# Tuning a nanobody against 6-pyruvoyltetrahydropterin synthase

The target is 6-pyruvoyltetrahydropterin synthase from Rhabditida: MPTVTMERVEMFSACHRLHSKELSDAENKETFGKCNHVNGHGHNYVWKVKLRGEVDPVNGMVYDLAKLKKEMNLVLDTVDHRNLDVDVEFFKTTVSTSENVAIYMYETLKSVMSNPSVLYKVTIEETPKNVFTYKGK

The starting binder is a 117-residue nanobody: EVQLVESGGGLVQPGGSLRLSCVGSGRISSYLYLGWYRQAPGQEPEFLARIALKDHLLYADSVKGRFTISRDLAKSTVYLQMDYLKPEDTAVYYCNAKALEGLREAWGQGTQVTVSS

Predicted complex (target, then binder):
Amino acid sequence: MPTVTMERVEMFSACHRLHSKELSDAENKETFGKCNHVNGHGHNYVWKVKLRGEVDPVNGMVYDLAKLKKEMNLVLDTVDHRNLDVDVEFFKTTVSTSENVAIYMYETLKSVMSNPSVLYKVTIEETPKNVFTYKGK
Amino acid sequence: EVQLVESGGGLVQPGGSLRLSCVGSGRISSYLYLGWYRQAPGQEPEFLARIALKDHLLYADSVKGRFTISRDLAKSTVYLQMDYLKPEDTAVYYCNAKALEGLREAWGQGTQVTVSS
């Protein structure tokens, strides 16, 4: 059967602060600059989920989009309109860089998918110019 | 490091029930998921059930309706209730998890379930 790539896109808004508990205050300021400001800052993230698999010969799908929408919504509920560092357990001990947001979104989605073997990659756009991709490795 | 310890296996008659337990290290609310697999001799491991964020449940078709996964956060424990057991359910049952911290996957050592007269 042919292999097809499909993509579903969602957006969410979240605030955060780039701050490492492993660094001193001076080191944090030097490393993260303005992103270390104690009051935090926010982004309107774009989250792209790309699946890749064989087309099912009976139903003609790689993956049910309605199911993917529900599964993606479970993940979105954890981050949308949230302070990542306060409201998301992963980010209480992990710096909420866009790289780590991409990892979180990938792994969390994978954990709730009915067929995670088709999860090819996750892309996070922090801004239109700052784009981060994770493939599970 | 995530450590998992299974218990509750044993010998049971066809049609009977067992409840497996898996105690995880630390707070299991920090795990991406906890779940169950089984492996019969000479066979590949078979996914059975998984509980993930917001108690999202997934079951393999082979056990849907007969097996129920649940968890008790206060006890750091995940359960697999197995009802209407059949001889083909005989296997070693493994708990597995993926922790949020470090994104590490872990497996228990397994517990034997034997279904026979």

The site is mostly helical, with the target's nonpolar L74, F90 and V112 lying among its polar T108 and S111 and acidic D77 and E107. All three of the nanobody's binding loops, CDR1 to CDR3, reach this surface. Residues are numbered sequentially along each chain, not by an antibody scheme.

Every structure and outcome here is computed, and none has been measured. Each round makes one mutation in the template, meaning the best binder so far.

## Round 1: L53D

Problem: Does L53D reduce the binder's predicted affinity for the target?

Solution: Yes, it reduces it sharply. In CDR2, L53 rests against the target's L74, T108 and V112, whereas the aspartate variant cannot be placed reliably. Burying a charge in this largely nonpolar patch is probably costly, and the template keeps leucine.

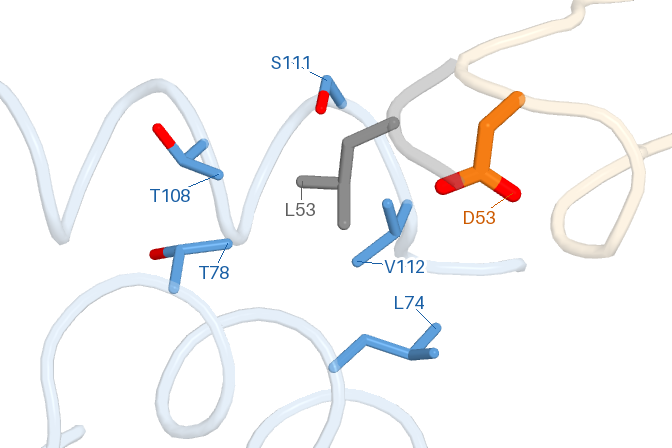
L53D laid onto the template's pose, with the old side chain gray, the new one orange, and target residues L74, T78, T108, S111 and V112 blue. Throughout, dashed lines are the polar contacts of just the one model drawn; the text counts only contacts that most of the models share.

## Round 2: R50I

Problem: Does R50I make the modelled binder stickier?

Solution: No, far less sticky. R50 in CDR2 only grazes the target's K110 and S111, yet isoleucine leaves the binding mode uncertain. Such light contacts do not explain so large a loss. Arginine stays.

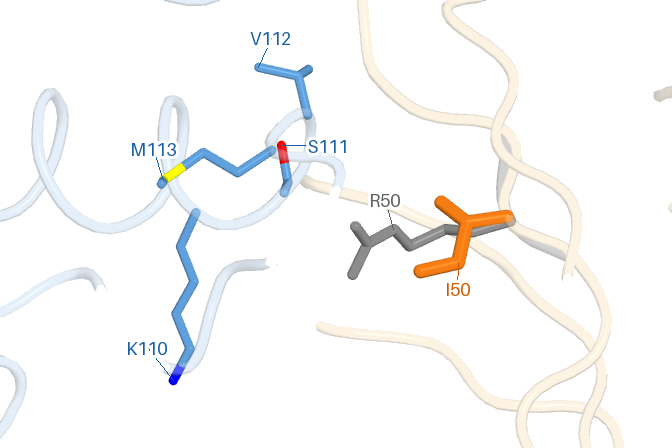
R50I overlaid on the template's pose, beside target residues K110, S111, V112 and M113.

## Round 3: R50Y

Problem: Should R50Y be considered a predicted gain-of-binding variant?

Solution: No, it is expected to lose binding heavily. Arginine's light touch on the target's K110 and S111 again gives way to an unreliable pose. A large side chain with a polar tip is apparently no substitute, so R50 remains.

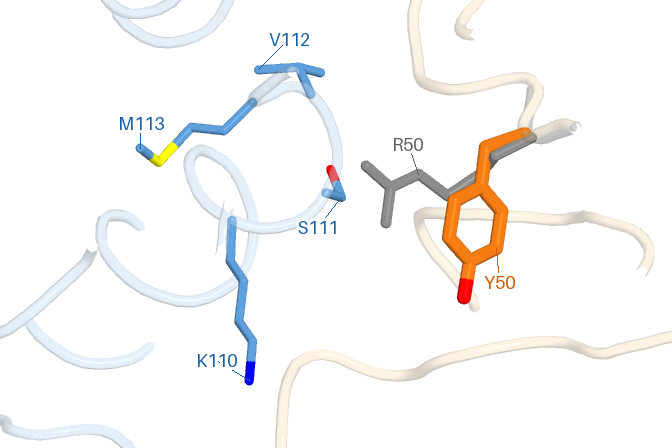
R50Y on the template's pose, near target residues K110, S111, V112 and M113.

## Round 4: K98L

Problem: Does K98L reduce the computed affinity?

Solution: Yes, it reduces it. K98 in CDR3 forms a salt bridge with the target's E107, and with leucine no dependable complex emerges. Losing that charge pair is the likely cause, and the template keeps lysine.

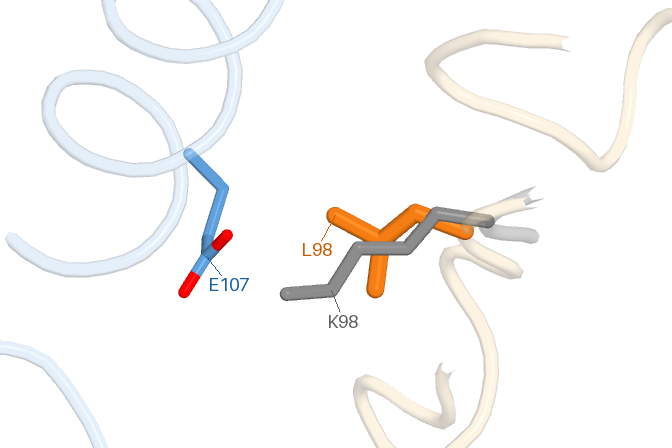
K98L beside target residue E107.

## Round 5: L53R

Problem: Is L53R expected to make this binder stickier?

Solution: No, much less sticky. Leucine's fit against the target's L74, T108 and V112 is replaced by an uncertain placement. Both charges now fare badly here, suggesting that the patch needs a nonpolar partner. The template is unchanged.

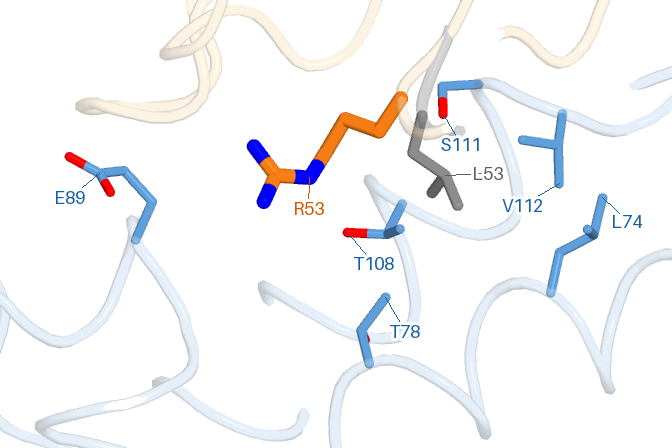
L53R laid onto the template's pose, among target residues including L74, T78, T108 and V112.

## Round 6: L32H

Problem: Does L32H count as a gain-of-binding variant in the model?

Solution: No, predicted binding falls steeply. L32 in CDR1 lies against the target's E107 and T108, while the histidine variant finds no convincing pose. A flat, polar ring may fit poorly where leucine's branched hydrocarbon sits. L32 is retained.

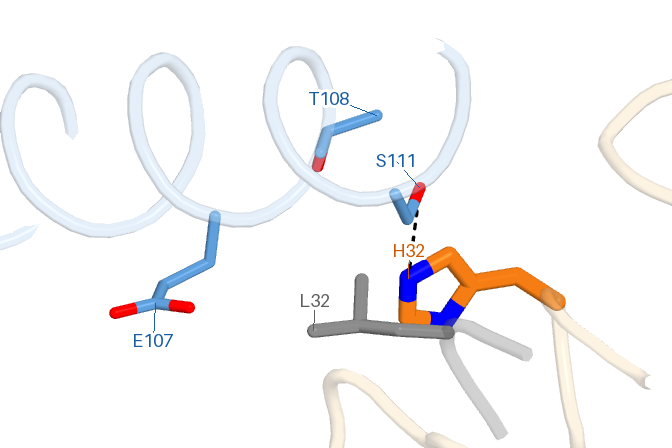
L32H with target residues E107, T108 and S111.

## Round 7: L103F

Problem: Does L103F reduce the binder's predicted affinity?

Solution: No, it raises it. The binder's L103, in CDR3, touches only E107 on the target, but phenylalanine also reaches the target's F90 and I103. Elsewhere, the binder's L32 gains contact with the target's S111. The larger ring probably covers nonpolar surface that leucine cannot reach. L103F joins the template.

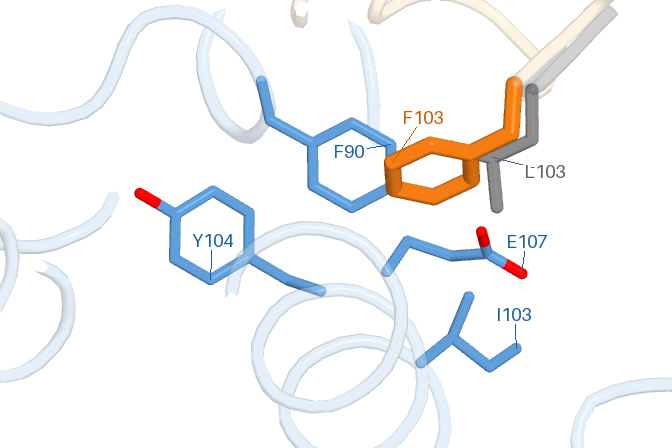
L103F among target residues F90, I103, Y104 and E107.

## Round 8: R50L

Problem: Does R50L make the modelled binder stickier?

Solution: No, far less sticky. Arginine brushes the target's K110 and S111, whereas leucine yields no trustworthy pose. Isoleucine, tyrosine and leucine all lack arginine's charged, hydrogen-bonding tip, which may matter, though the contacts do not establish why. R50 stays.

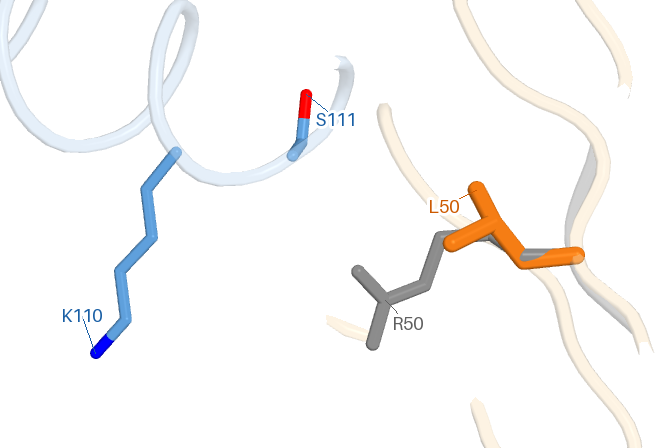
R50L overlaid on the template's pose, beside target residues K110 and S111.

## Round 9: L100Y

Problem: Should L100Y be considered a predicted gain-of-binding variant?

Solution: Yes, it gains binding in the model. Both side chains at this CDR3 position lean on the target's E89 and F90. Meanwhile, the binder's F103 picks up the target's Y104, and its L53 loses the target's T108. Tyrosine may pair better with the aromatic F90, although unchanged partners leave the reason open. L100Y is carried forward.

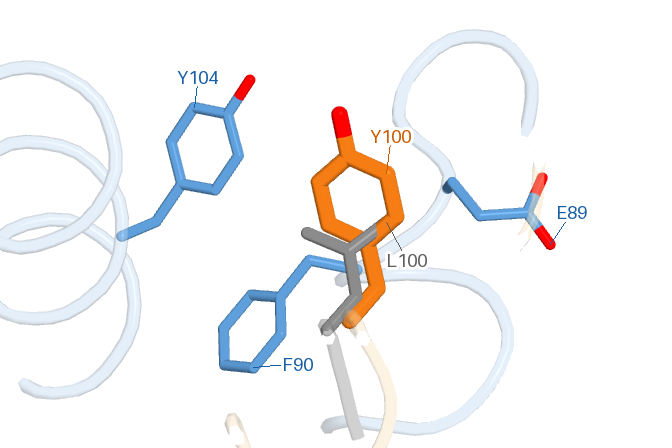
L100Y with target residues E89, F90 and Y104.

## Round 10: F103D

Problem: Does F103D reduce the computed affinity?

Solution: Yes, it reduces it greatly. The binder's F103 nestles against the target's F90, I103, Y104 and E107, but the aspartate variant has no reliable placement. It likely suffers both from losing the ring and from bringing a negative charge near the target's E107. Phenylalanine remains.

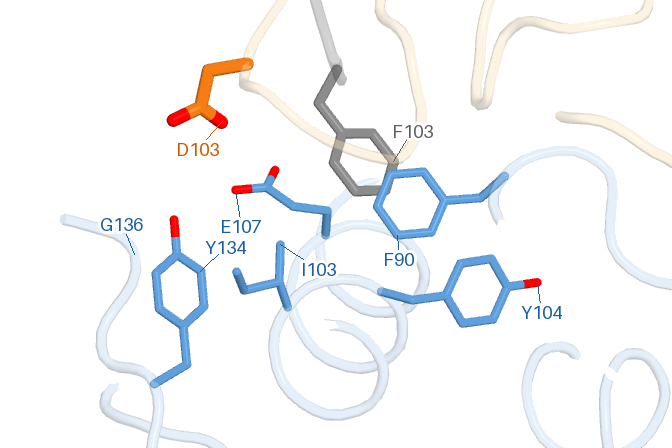
F103D on the template's pose, near target residues including F90, I103, Y104 and E107.

## Round 11: E101A

Problem: Is E101A expected to make this binder stickier?

Solution: No, about equally sticky. Glutamate and alanine at this CDR3 position both merely skim the target's T93, so the side chain seems to contribute little. The template keeps E101.

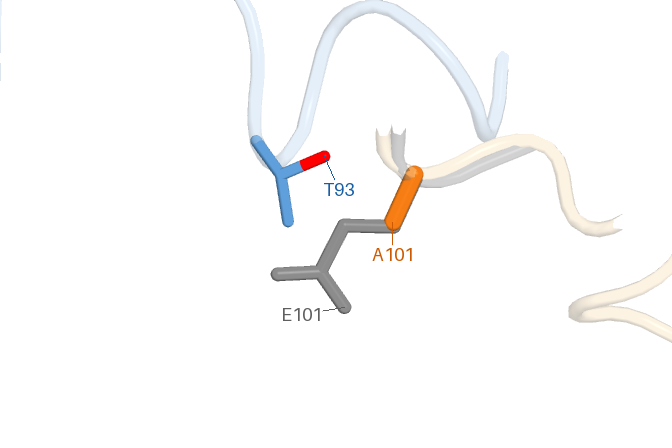
E101A beside target residue T93.

## Round 12: L53I

Problem: Does L53I count as a gain-of-binding variant in the model?

Solution: Yes, predicted binding improves. The template's L53 contacts the target's L74, T78 and V112. Isoleucine keeps L74 and V112 while trading T78 for V75 and T108, and the binder's neighbouring K54 now settles against the target's L74 and D77. Branching closer to the backbone probably suits the shape of this patch while preserving nonpolar character. L53I enters the template.

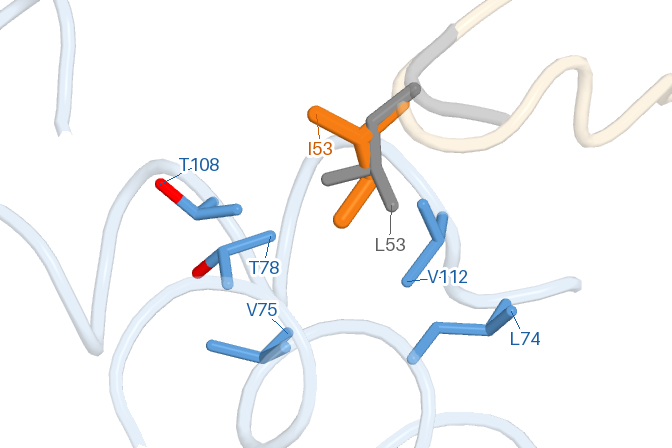
L53I among target residues L74, V75, T78, T108 and V112.

## Round 13: L58A

Problem: Does L58A reduce the binder's predicted affinity?

Solution: Yes, by a wide margin. L58 in CDR2 covers the target's V112 and M113, whereas alanine makes no lasting contact. The binder's F103 also loses the target's Y104. A methyl group seems too short to span the gap, so L58 stays.

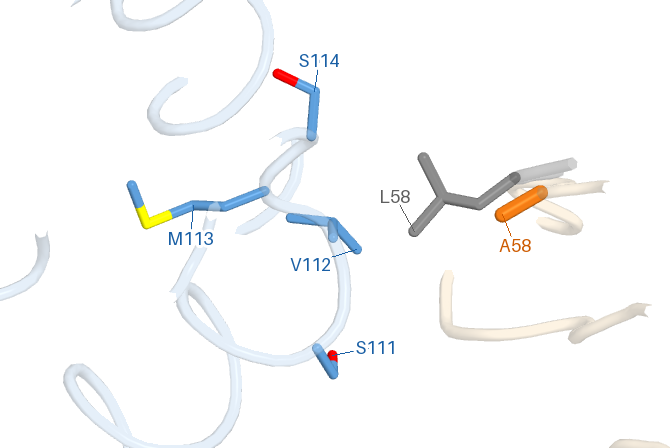
L58A with target residues S111, V112, M113 and S114.

## Round 14: E101A

Problem: With I53 now in the template, does E101A make the modelled binder stickier?

Solution: No, it is again about equally sticky. Either side chain scarcely reaches the target's T93, consistent with a peripheral position. The mutation is not adopted.

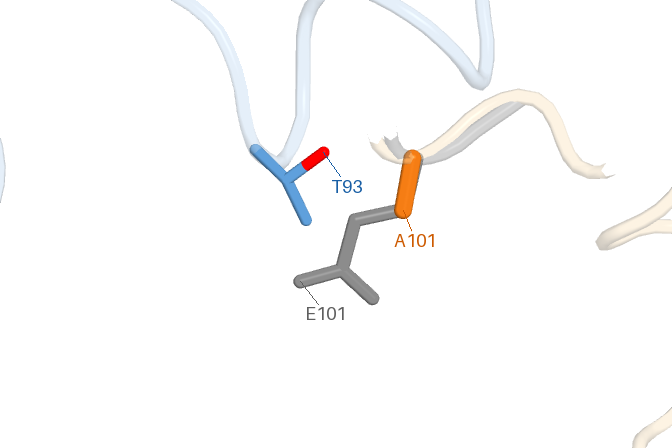
E101A next to target residue T93.

## Round 15: I53M

Problem: Should I53M be considered a predicted gain-of-binding variant?

Solution: No, it is expected to lose binding. Methionine retains isoleucine's target partners, L74, V75, T108 and V112, and adds T78, but the binder's K54 loses the target's L74. Touching more residues need not mean fitting better, and a long, flexible chain may cost more to hold in place. Isoleucine is kept.

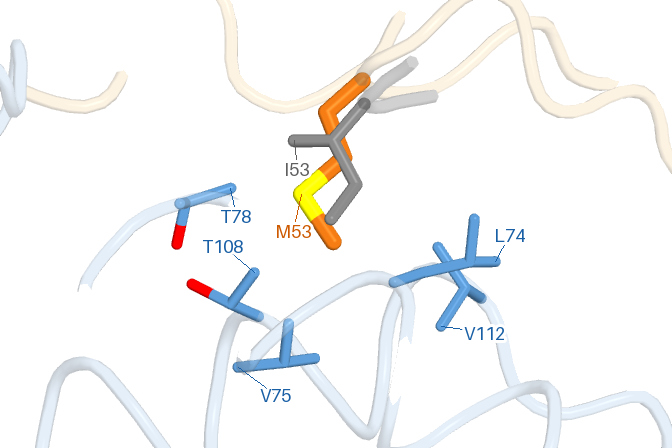
I53M among target residues L74, V75, T78, T108 and V112.

## The resulting design

The best design carries L53I, L100Y and L103F: EVQLVESGGGLVQPGGSLRLSCVGSGRISSYLYLGWYRQAPGQEPEFLARIAIKDHLLYADSVKGRFTISRDLAKSTVYLQMDYLKPEDTAVYYCNAKAYEGFREAWGQGTQVTVSS

It is predicted to bind far better than the starting nanobody, and its interface is modelled with confidence.

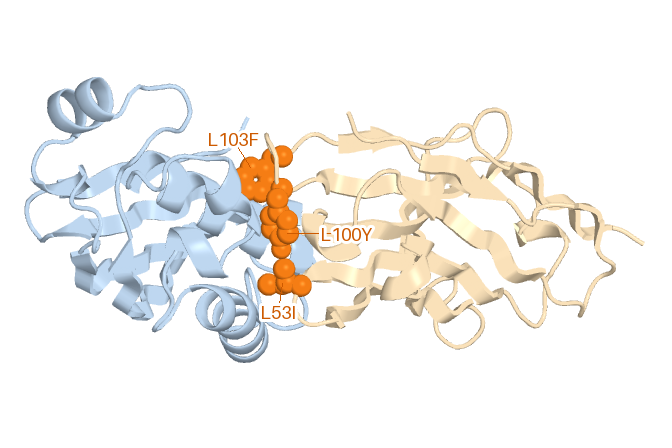
The whole final complex, with the target pale blue, the binder pale orange, and the side chains from L53I, L100Y and L103F as orange spheres.

## What this target wants

The predictions favor well-shaped nonpolar side chains on two patches. Around the target's L74, V75, V112 and M113, they favor isoleucine at binder position 53, ahead of leucine or methionine, and leucine at 58. Around the target's F90, they favor aromatic rings, with tyrosine at binder position 100 and phenylalanine at 103.

They also favor keeping the binder's L32 against the target's E107, T108 and S111, and its K98 paired with E107. Binder position 50 prefers arginine, which in the final model hydrogen-bonds to the backbone of the target's S111. The binder's Y33, K54 and H56 contact the target too, but are untested, while position 101 accepts glutamate or alanine.

In the binder, the predictions argue against either charge at 53, aspartate at 103, histidine at 32, shortening L58 to alanine, and exchanging R50 or K98 for hydrophobic residues.